# A nanobody against a cyclophilin-like fold protein

This site asks a binder to do two kinds of chemistry at once. One part mixes aromatic and aliphatic side chains with charged ones, so covering it means burying hydrocarbon without stranding a charge. The other is a loop rich in small residues, which offers mostly backbone.

The target is a cyclophilin-like fold protein from Sutterella wadsworthensis, possibly one domain of it: MQIELNASAAAENFAKRLPMKVVWEDFGKLERIARLSERLEVGRDPVVKSPVRGTFAYYVPWGNLCLFRIGGNAPSRDLVELGTVDETALQAVIQSGGREVELRTR

The starting binder is a 116-residue nanobody: QVQLVESGGGLVQPGGRLRLSCAASGFTFSMYIMQWYRQSPGTERELVAAIGRSPDVTDYGDSVKGRFTISRDNAKTTVYLEMNSLKPEDTATYYCSAYRDRKFYWGRGTQVTVSS

Numbering runs sequentially along each chain and follows no antibody scheme. All structures and outcomes here are computed, and none has been confirmed by experiment. Each mutant is built on the best design so far, the incumbent, and compared with it. Substitutions are always in the binder.

## 1. R53P

Due to R53P, the predicted interaction is severely undermined. The binder's Arg53, in CDR2, lies along the target's Gly72, Asn73 and Ala74, with a main-chain hydrogen bond to Gly72. The mutant has no reliable pose. Proline lacks an amide hydrogen and restricts the backbone, and either could spoil that pairing.

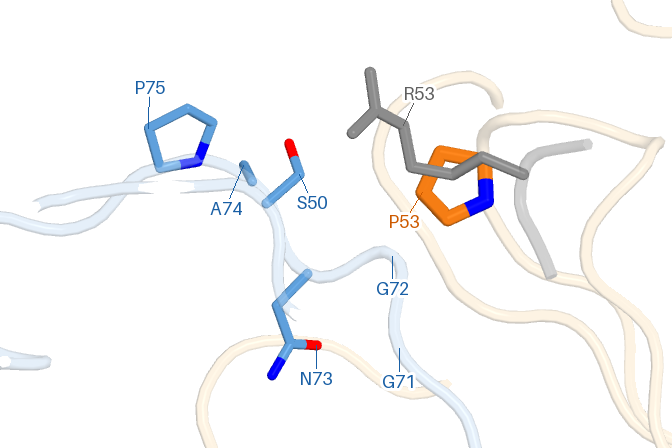
R53P beside target Ser50 and Gly71 to Pro75, with the old side chain gray, the new one orange and the target's residues blue. Dashes in these pictures mark polar contacts in a single prediction; a bond that most other predictions lack is treated as absent in the text.

## 2. R53I

Following R53I, the complex shows essentially unchanged predicted binding. Isoleucine keeps the main-chain bond to target Gly72 and the packing on Gly72 and Ala74, while giving up Asn73. The binder's Asp101 also ceases to sit near the like-charged target Asp78. Arginine's charge appears dispensable, but the starting design remains the incumbent.

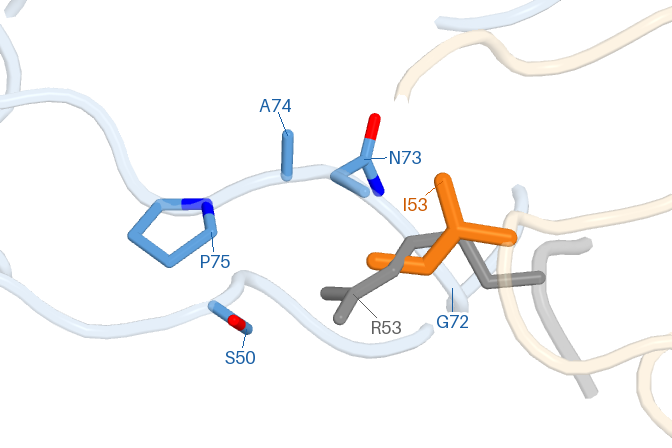
R53I with target Ser50 and Gly72 to Pro75.

## 3. M34L

It would seem that M34L leaves predicted affinity higher. Neither methionine nor leucine at this CDR1 position holds a steady contact with the target. Elsewhere, the binder's Tyr37 gains packing on target Gly28, and its Asp59 on target Ile70. The effect is presumably indirect, perhaps a resettling of the nanobody core. M34L is carried forward.

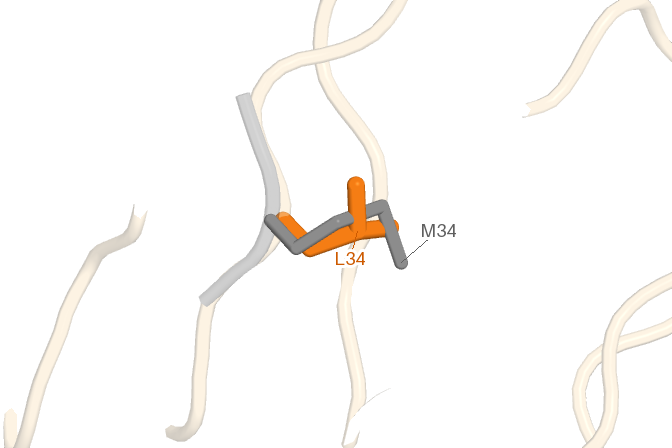
M34L, with no target residue close enough to be drawn.

## 4. R53E

Due to R53E, the modelled interaction is weakened. In the incumbent, the binder's Arg53 hydrogen-bonds to target Ser50 and the backbone of Gly72 and Asn73. Glutamate still lies against the loop but trades those bonds for one to the Ala74 backbone, and binder Val57 loses target Gly71. A carboxylate cannot donate to carbonyls as arginine does, which may shift the fit.

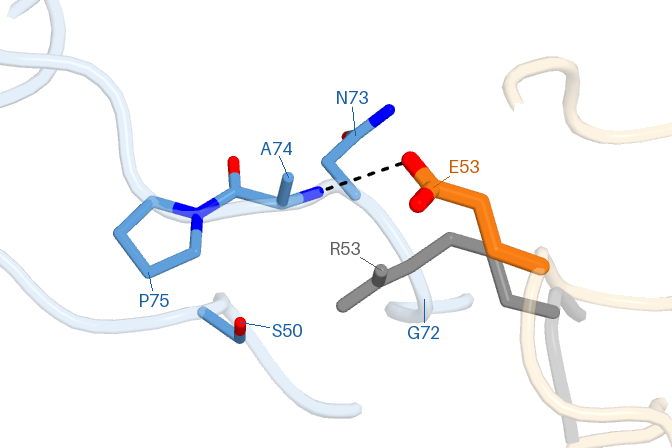
R53E next to target Ser50 and Gly72 to Pro75.

## 5. R53D, D59S and Y99V

Following R53D, D59S and Y99V, predicted binding is badly impaired. Besides the loop contacts of binder Arg53, these put at risk the salt bridge from binder Asp59 to the target's own Arg53, and the hold of CDR3's Tyr99 on target Phe27, Leu30 and Glu31. No dependable complex emerges, and the blame cannot be apportioned.

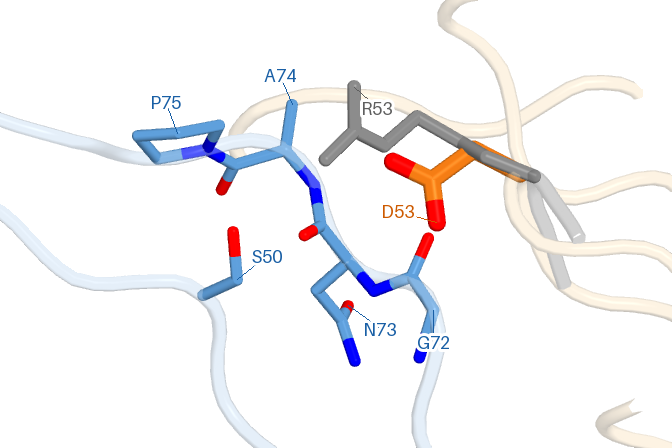
R53D laid onto the earlier design's pose, with target Ser50 and Gly72 to Pro75.

## 6. F104Y

It would seem that F104Y leaves predicted affinity far lower. The binder's Phe104, in CDR3, rests on target Phe27, Gly28 and Leu30, and with tyrosine the placement of the binder becomes uncertain. Only a hydroxyl is added, so I infer that this nonpolar spot lacks either room or a partner for it.

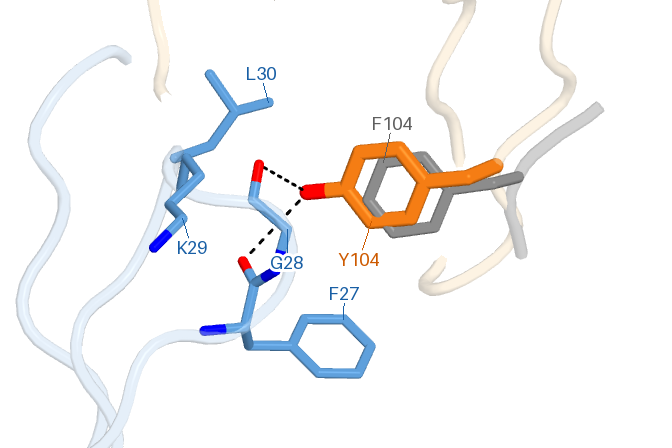
F104Y with target Phe27, Gly28, Lys29 and Leu30.

## 7. R53I, P55E and Y99L

Due to R53I, P55E and Y99L together, the predicted interaction is greatly reinforced. The binder's Ile53 keeps the main-chain bond to target Gly72 and packs on Asn73 and Ala74. Position 55, in CDR2, has no steady contact before or after. Binder Leu99 retains target Phe27 but gives up Leu30 and the hydrogen bond to Glu31.

The binder's Ile33 also loses target Gly72, Val57 loses Gly71, and Asp59 loses its salt bridge, so the contacts do not explain the gain. R53I alone was neutral on the starting design, but no substitution is isolated on this background. All three are carried forward.

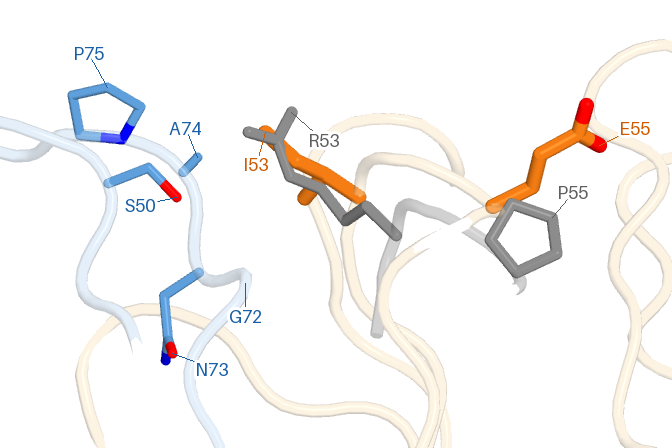
R53I and P55E, with target Ser50 and Gly72 to Pro75.

## 8. G52E

Following G52E, the complex shows sharply impaired predicted binding. The binder's Gly52, in CDR2, only grazes target Gly72. Glutamate reaches Ile70 and hydrogen-bonds to the Gly71 backbone, while binder Asp59 finds target Arg69 and Phe104 regains Gly28. However, binder Ile53 loses its Gly72 bond and Ala74 packing, and Ile33 loses Asn73. The added side chain probably props the two loops apart.

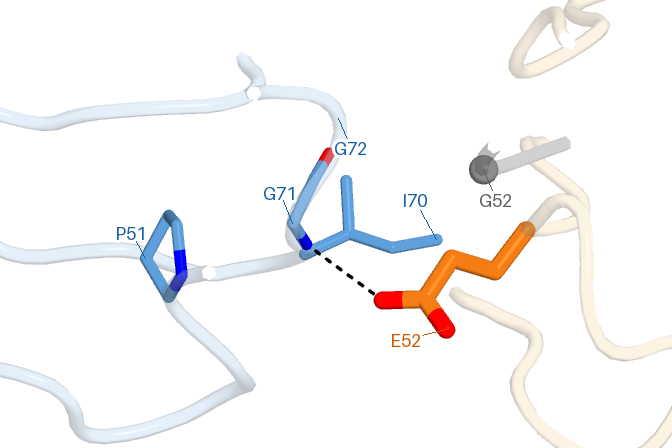
G52E beside target Pro51, Ile70, Gly71 and Gly72.

## 9. D59G

It would seem that D59G leaves computed affinity higher. The binder's Asp59, in CDR2, packs on target Ile70, which glycine scarcely reaches. With its salt bridge already gone, the aspartate may have been an uncompensated charge against a hydrophobic side chain, costing more than its packing repaid. D59G joins the incumbent.

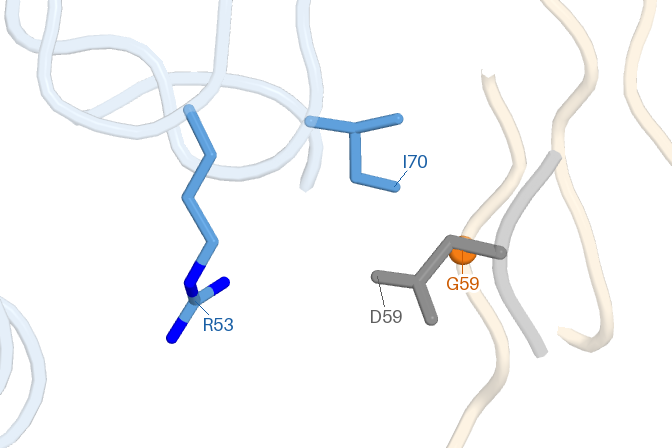
D59G with the target's Arg53 and Ile70.

## 10. V57L, L99S and R102L

Due to V57L, L99S and R102L, the modelled interaction is heavily undermined. In the incumbent, binder Val57 touches target Gly72 and Leu99 touches Phe27. Arg102, in CDR3, lies against target Phe27, Tyr59 and Trp62 and forms a salt bridge with Glu31. The mutant has no trustworthy pose. Losing that arginine is a plausible cause, though any of the three could contribute.

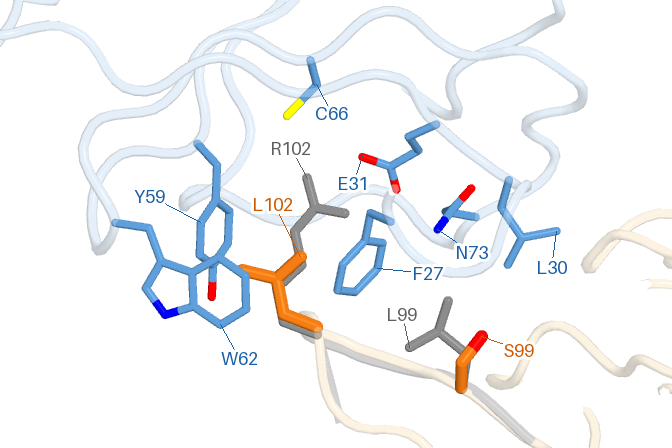
R102L and L99S laid onto the earlier design's pose, with target Phe27, Leu30, Glu31, Tyr59, Trp62, Cys66 and Asn73.

## 11. R102Y

Following R102Y, predicted binding is severely impaired, and the binder cannot be placed with confidence. Tyrosine might seem to suit the target's Phe27, Tyr59 and Trp62, but it cannot replace the salt bridge to Glu31. Arginine probably fits because its flat, cationic guanidinium can lie against rings while pairing with a carboxylate.

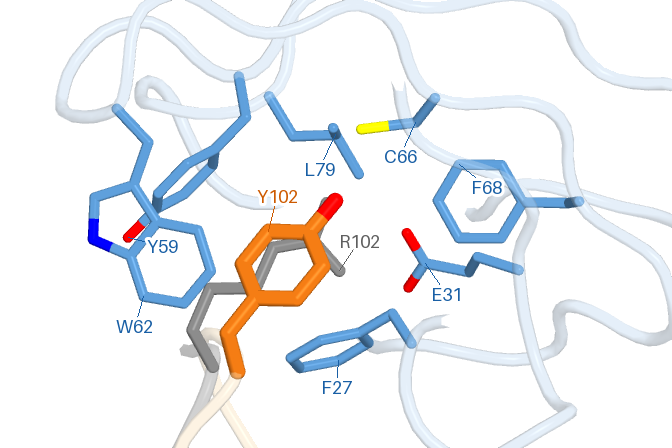
R102Y laid onto the earlier design's pose, among target Phe27, Glu31, Tyr59, Trp62, Cys66, Phe68 and Leu79.

## 12. I33Y, L99I and F104Q

It would seem that I33Y, L99I and F104Q leave predicted affinity much lower. The binder's Ile33, in CDR1, packs on target Asn73, Leu99 on Phe27, and Phe104 on Phe27 and Leu30. No convincing pose survives. A polar residue at 104 echoes F104Y, but the extra bulk at 33 or the altered branching at 99 could also be responsible.

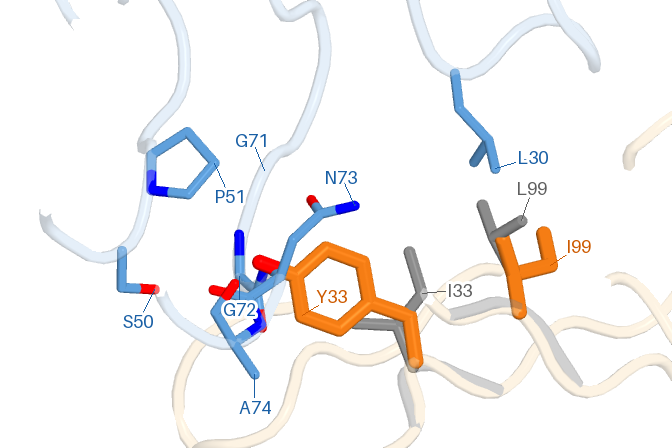
I33Y and L99I laid onto the earlier design's pose, with target Leu30, Ser50, Pro51 and Gly71 to Ala74.

## 13. T58A

With T58A, the predicted interaction is essentially undisturbed. Threonine and alanine at this CDR2 position both just brush target Ile70, so the hydroxyl seems to contribute little. The incumbent keeps Thr58.

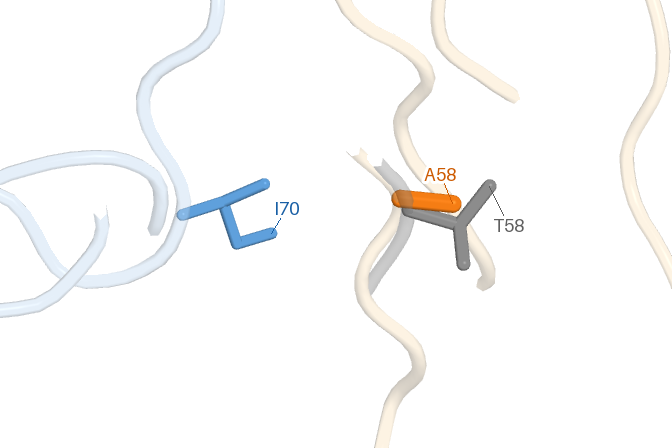
T58A near target Ile70.

## 14. I53L

Following I53L, the complex shows greatly impaired predicted binding. Leucine keeps only the packing on target Asn73, losing Ala74 and the main-chain bond to Gly72. Since the two residues are isomers, shape is the likely issue: moving the branch outward may disturb the backbone pairing. Beta-branching is not obligatory, though, because arginine also supports that bond.

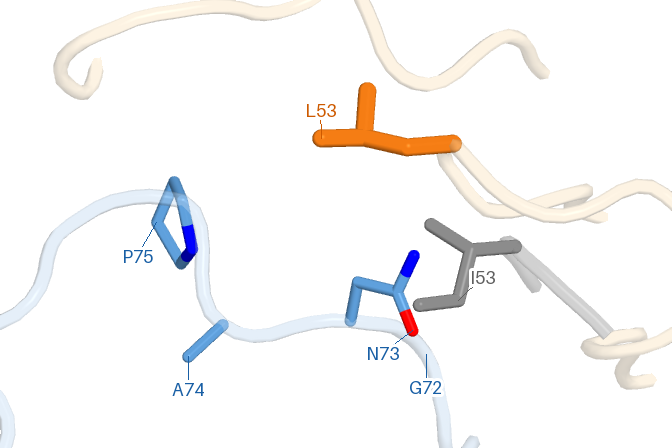
I53L against target Gly72, Asn73, Ala74 and Pro75.

## 15. R102G

It would seem that R102G leaves modelled affinity far lower. Glycine removes the side chain that meets target Phe27, Tyr59, Trp62 and Glu31, and it may loosen CDR3 as well. The pose is again unresolved. Together with R102Y, this suggests that neither a ring nor empty space can stand in for arginine.

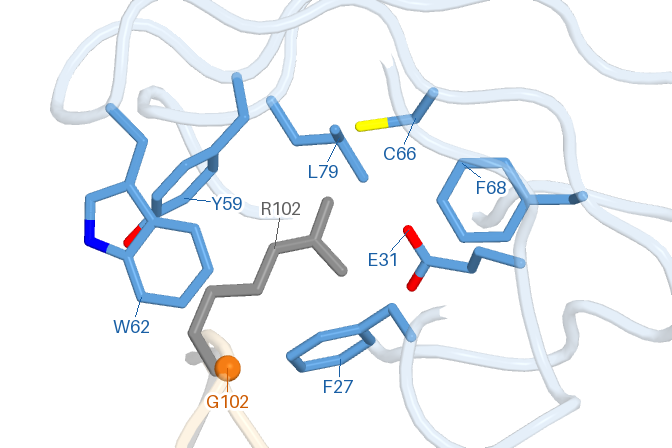
R102G laid onto the earlier design's pose, among target Phe27, Glu31, Tyr59, Trp62, Cys66, Phe68 and Leu79.

## 16. G59F

Due to G59F, the predicted interaction is strongly undermined. Phenylalanine packs on target Ile70, which glycine hardly meets. Yet the binder's Gln35 and Leu47 both lose target Leu30, and its Tyr37 loses the hydrogen bond to the Gly28 backbone. The ring appears to act as a wedge, gaining a local contact while lifting the framework away.

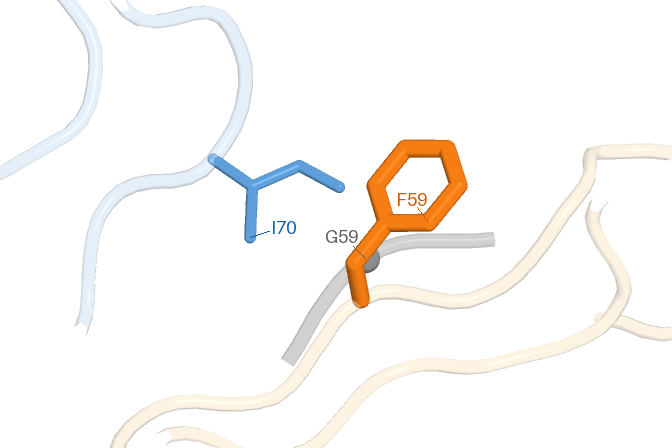
G59F beside target Ile70.

## 17. I53S

Following I53S, predicted binding is impaired, though less than with leucine. Serine preserves the main-chain bond to target Gly72 and adds another bond to that backbone, but loses the packing on Asn73 and Ala74. Hydrogen bonding alone apparently does not make up for leaving the loop uncovered.

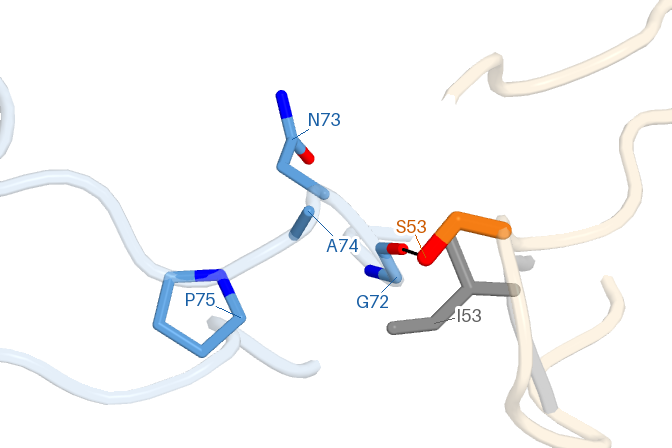
I53S with target Gly72, Asn73, Ala74 and Pro75.

## What this target wants

The best design is the ninth mutant, carrying M34L, R53I, P55E, D59G and Y99L. It has a confidently modelled interface and is predicted to bind far better than the start.

Its sequence is: QVQLVESGGGLVQPGGRLRLSCAASGFTFSMYILQWYRQSPGTERELVAAIGISEDVTGYGDSVKGRFTISRDNAKTTVYLEMNSLKPEDTATYYCSALRDRKFYWGRGTQVTVSS

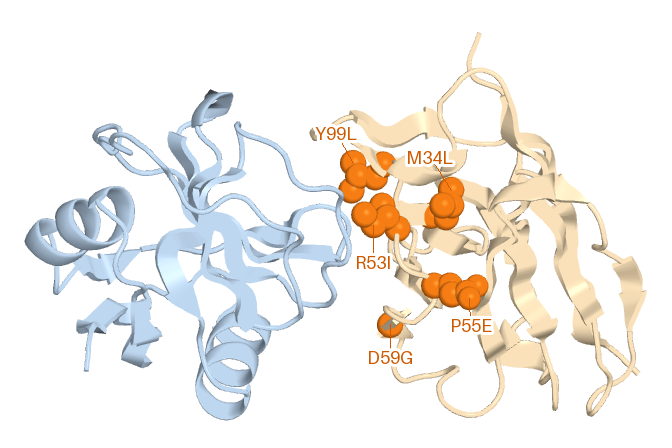
The final complex, with the target pale blue, the binder pale orange and the side chains that differ from the start as orange spheres.

At the target's aromatic patch, the predictions favor arginine at binder position 102, lying against Phe27, Tyr59 and Trp62 and paired with Glu31. They also favor phenylalanine at 104, over Phe27 and Leu30. Leucine at 99 adds packing on Phe27, although its benefit is never isolated. Alongside, the binder's Gln35, Tyr37 and Leu47 hold target Gly28 to Leu30.

At the target's glycine-rich loop, they favor a residue at binder position 53 that both preserves the main-chain bond to Gly72 and covers Ala74, as isoleucine does. The binder's Ile33, Ala50 and Val57 complete the packing on target Asn73, Ile70 and Gly72, respectively. Glycine is preferred at binder positions 52 and 59, and leucine at 34 seems to help indirectly.

The predictions disfavor replacing Arg102, adding polarity at 104, and putting proline, glutamate, leucine or serine at 53. They also disfavor bulk at 52 or 59, where new local contacts come at the expense of those already holding the interface.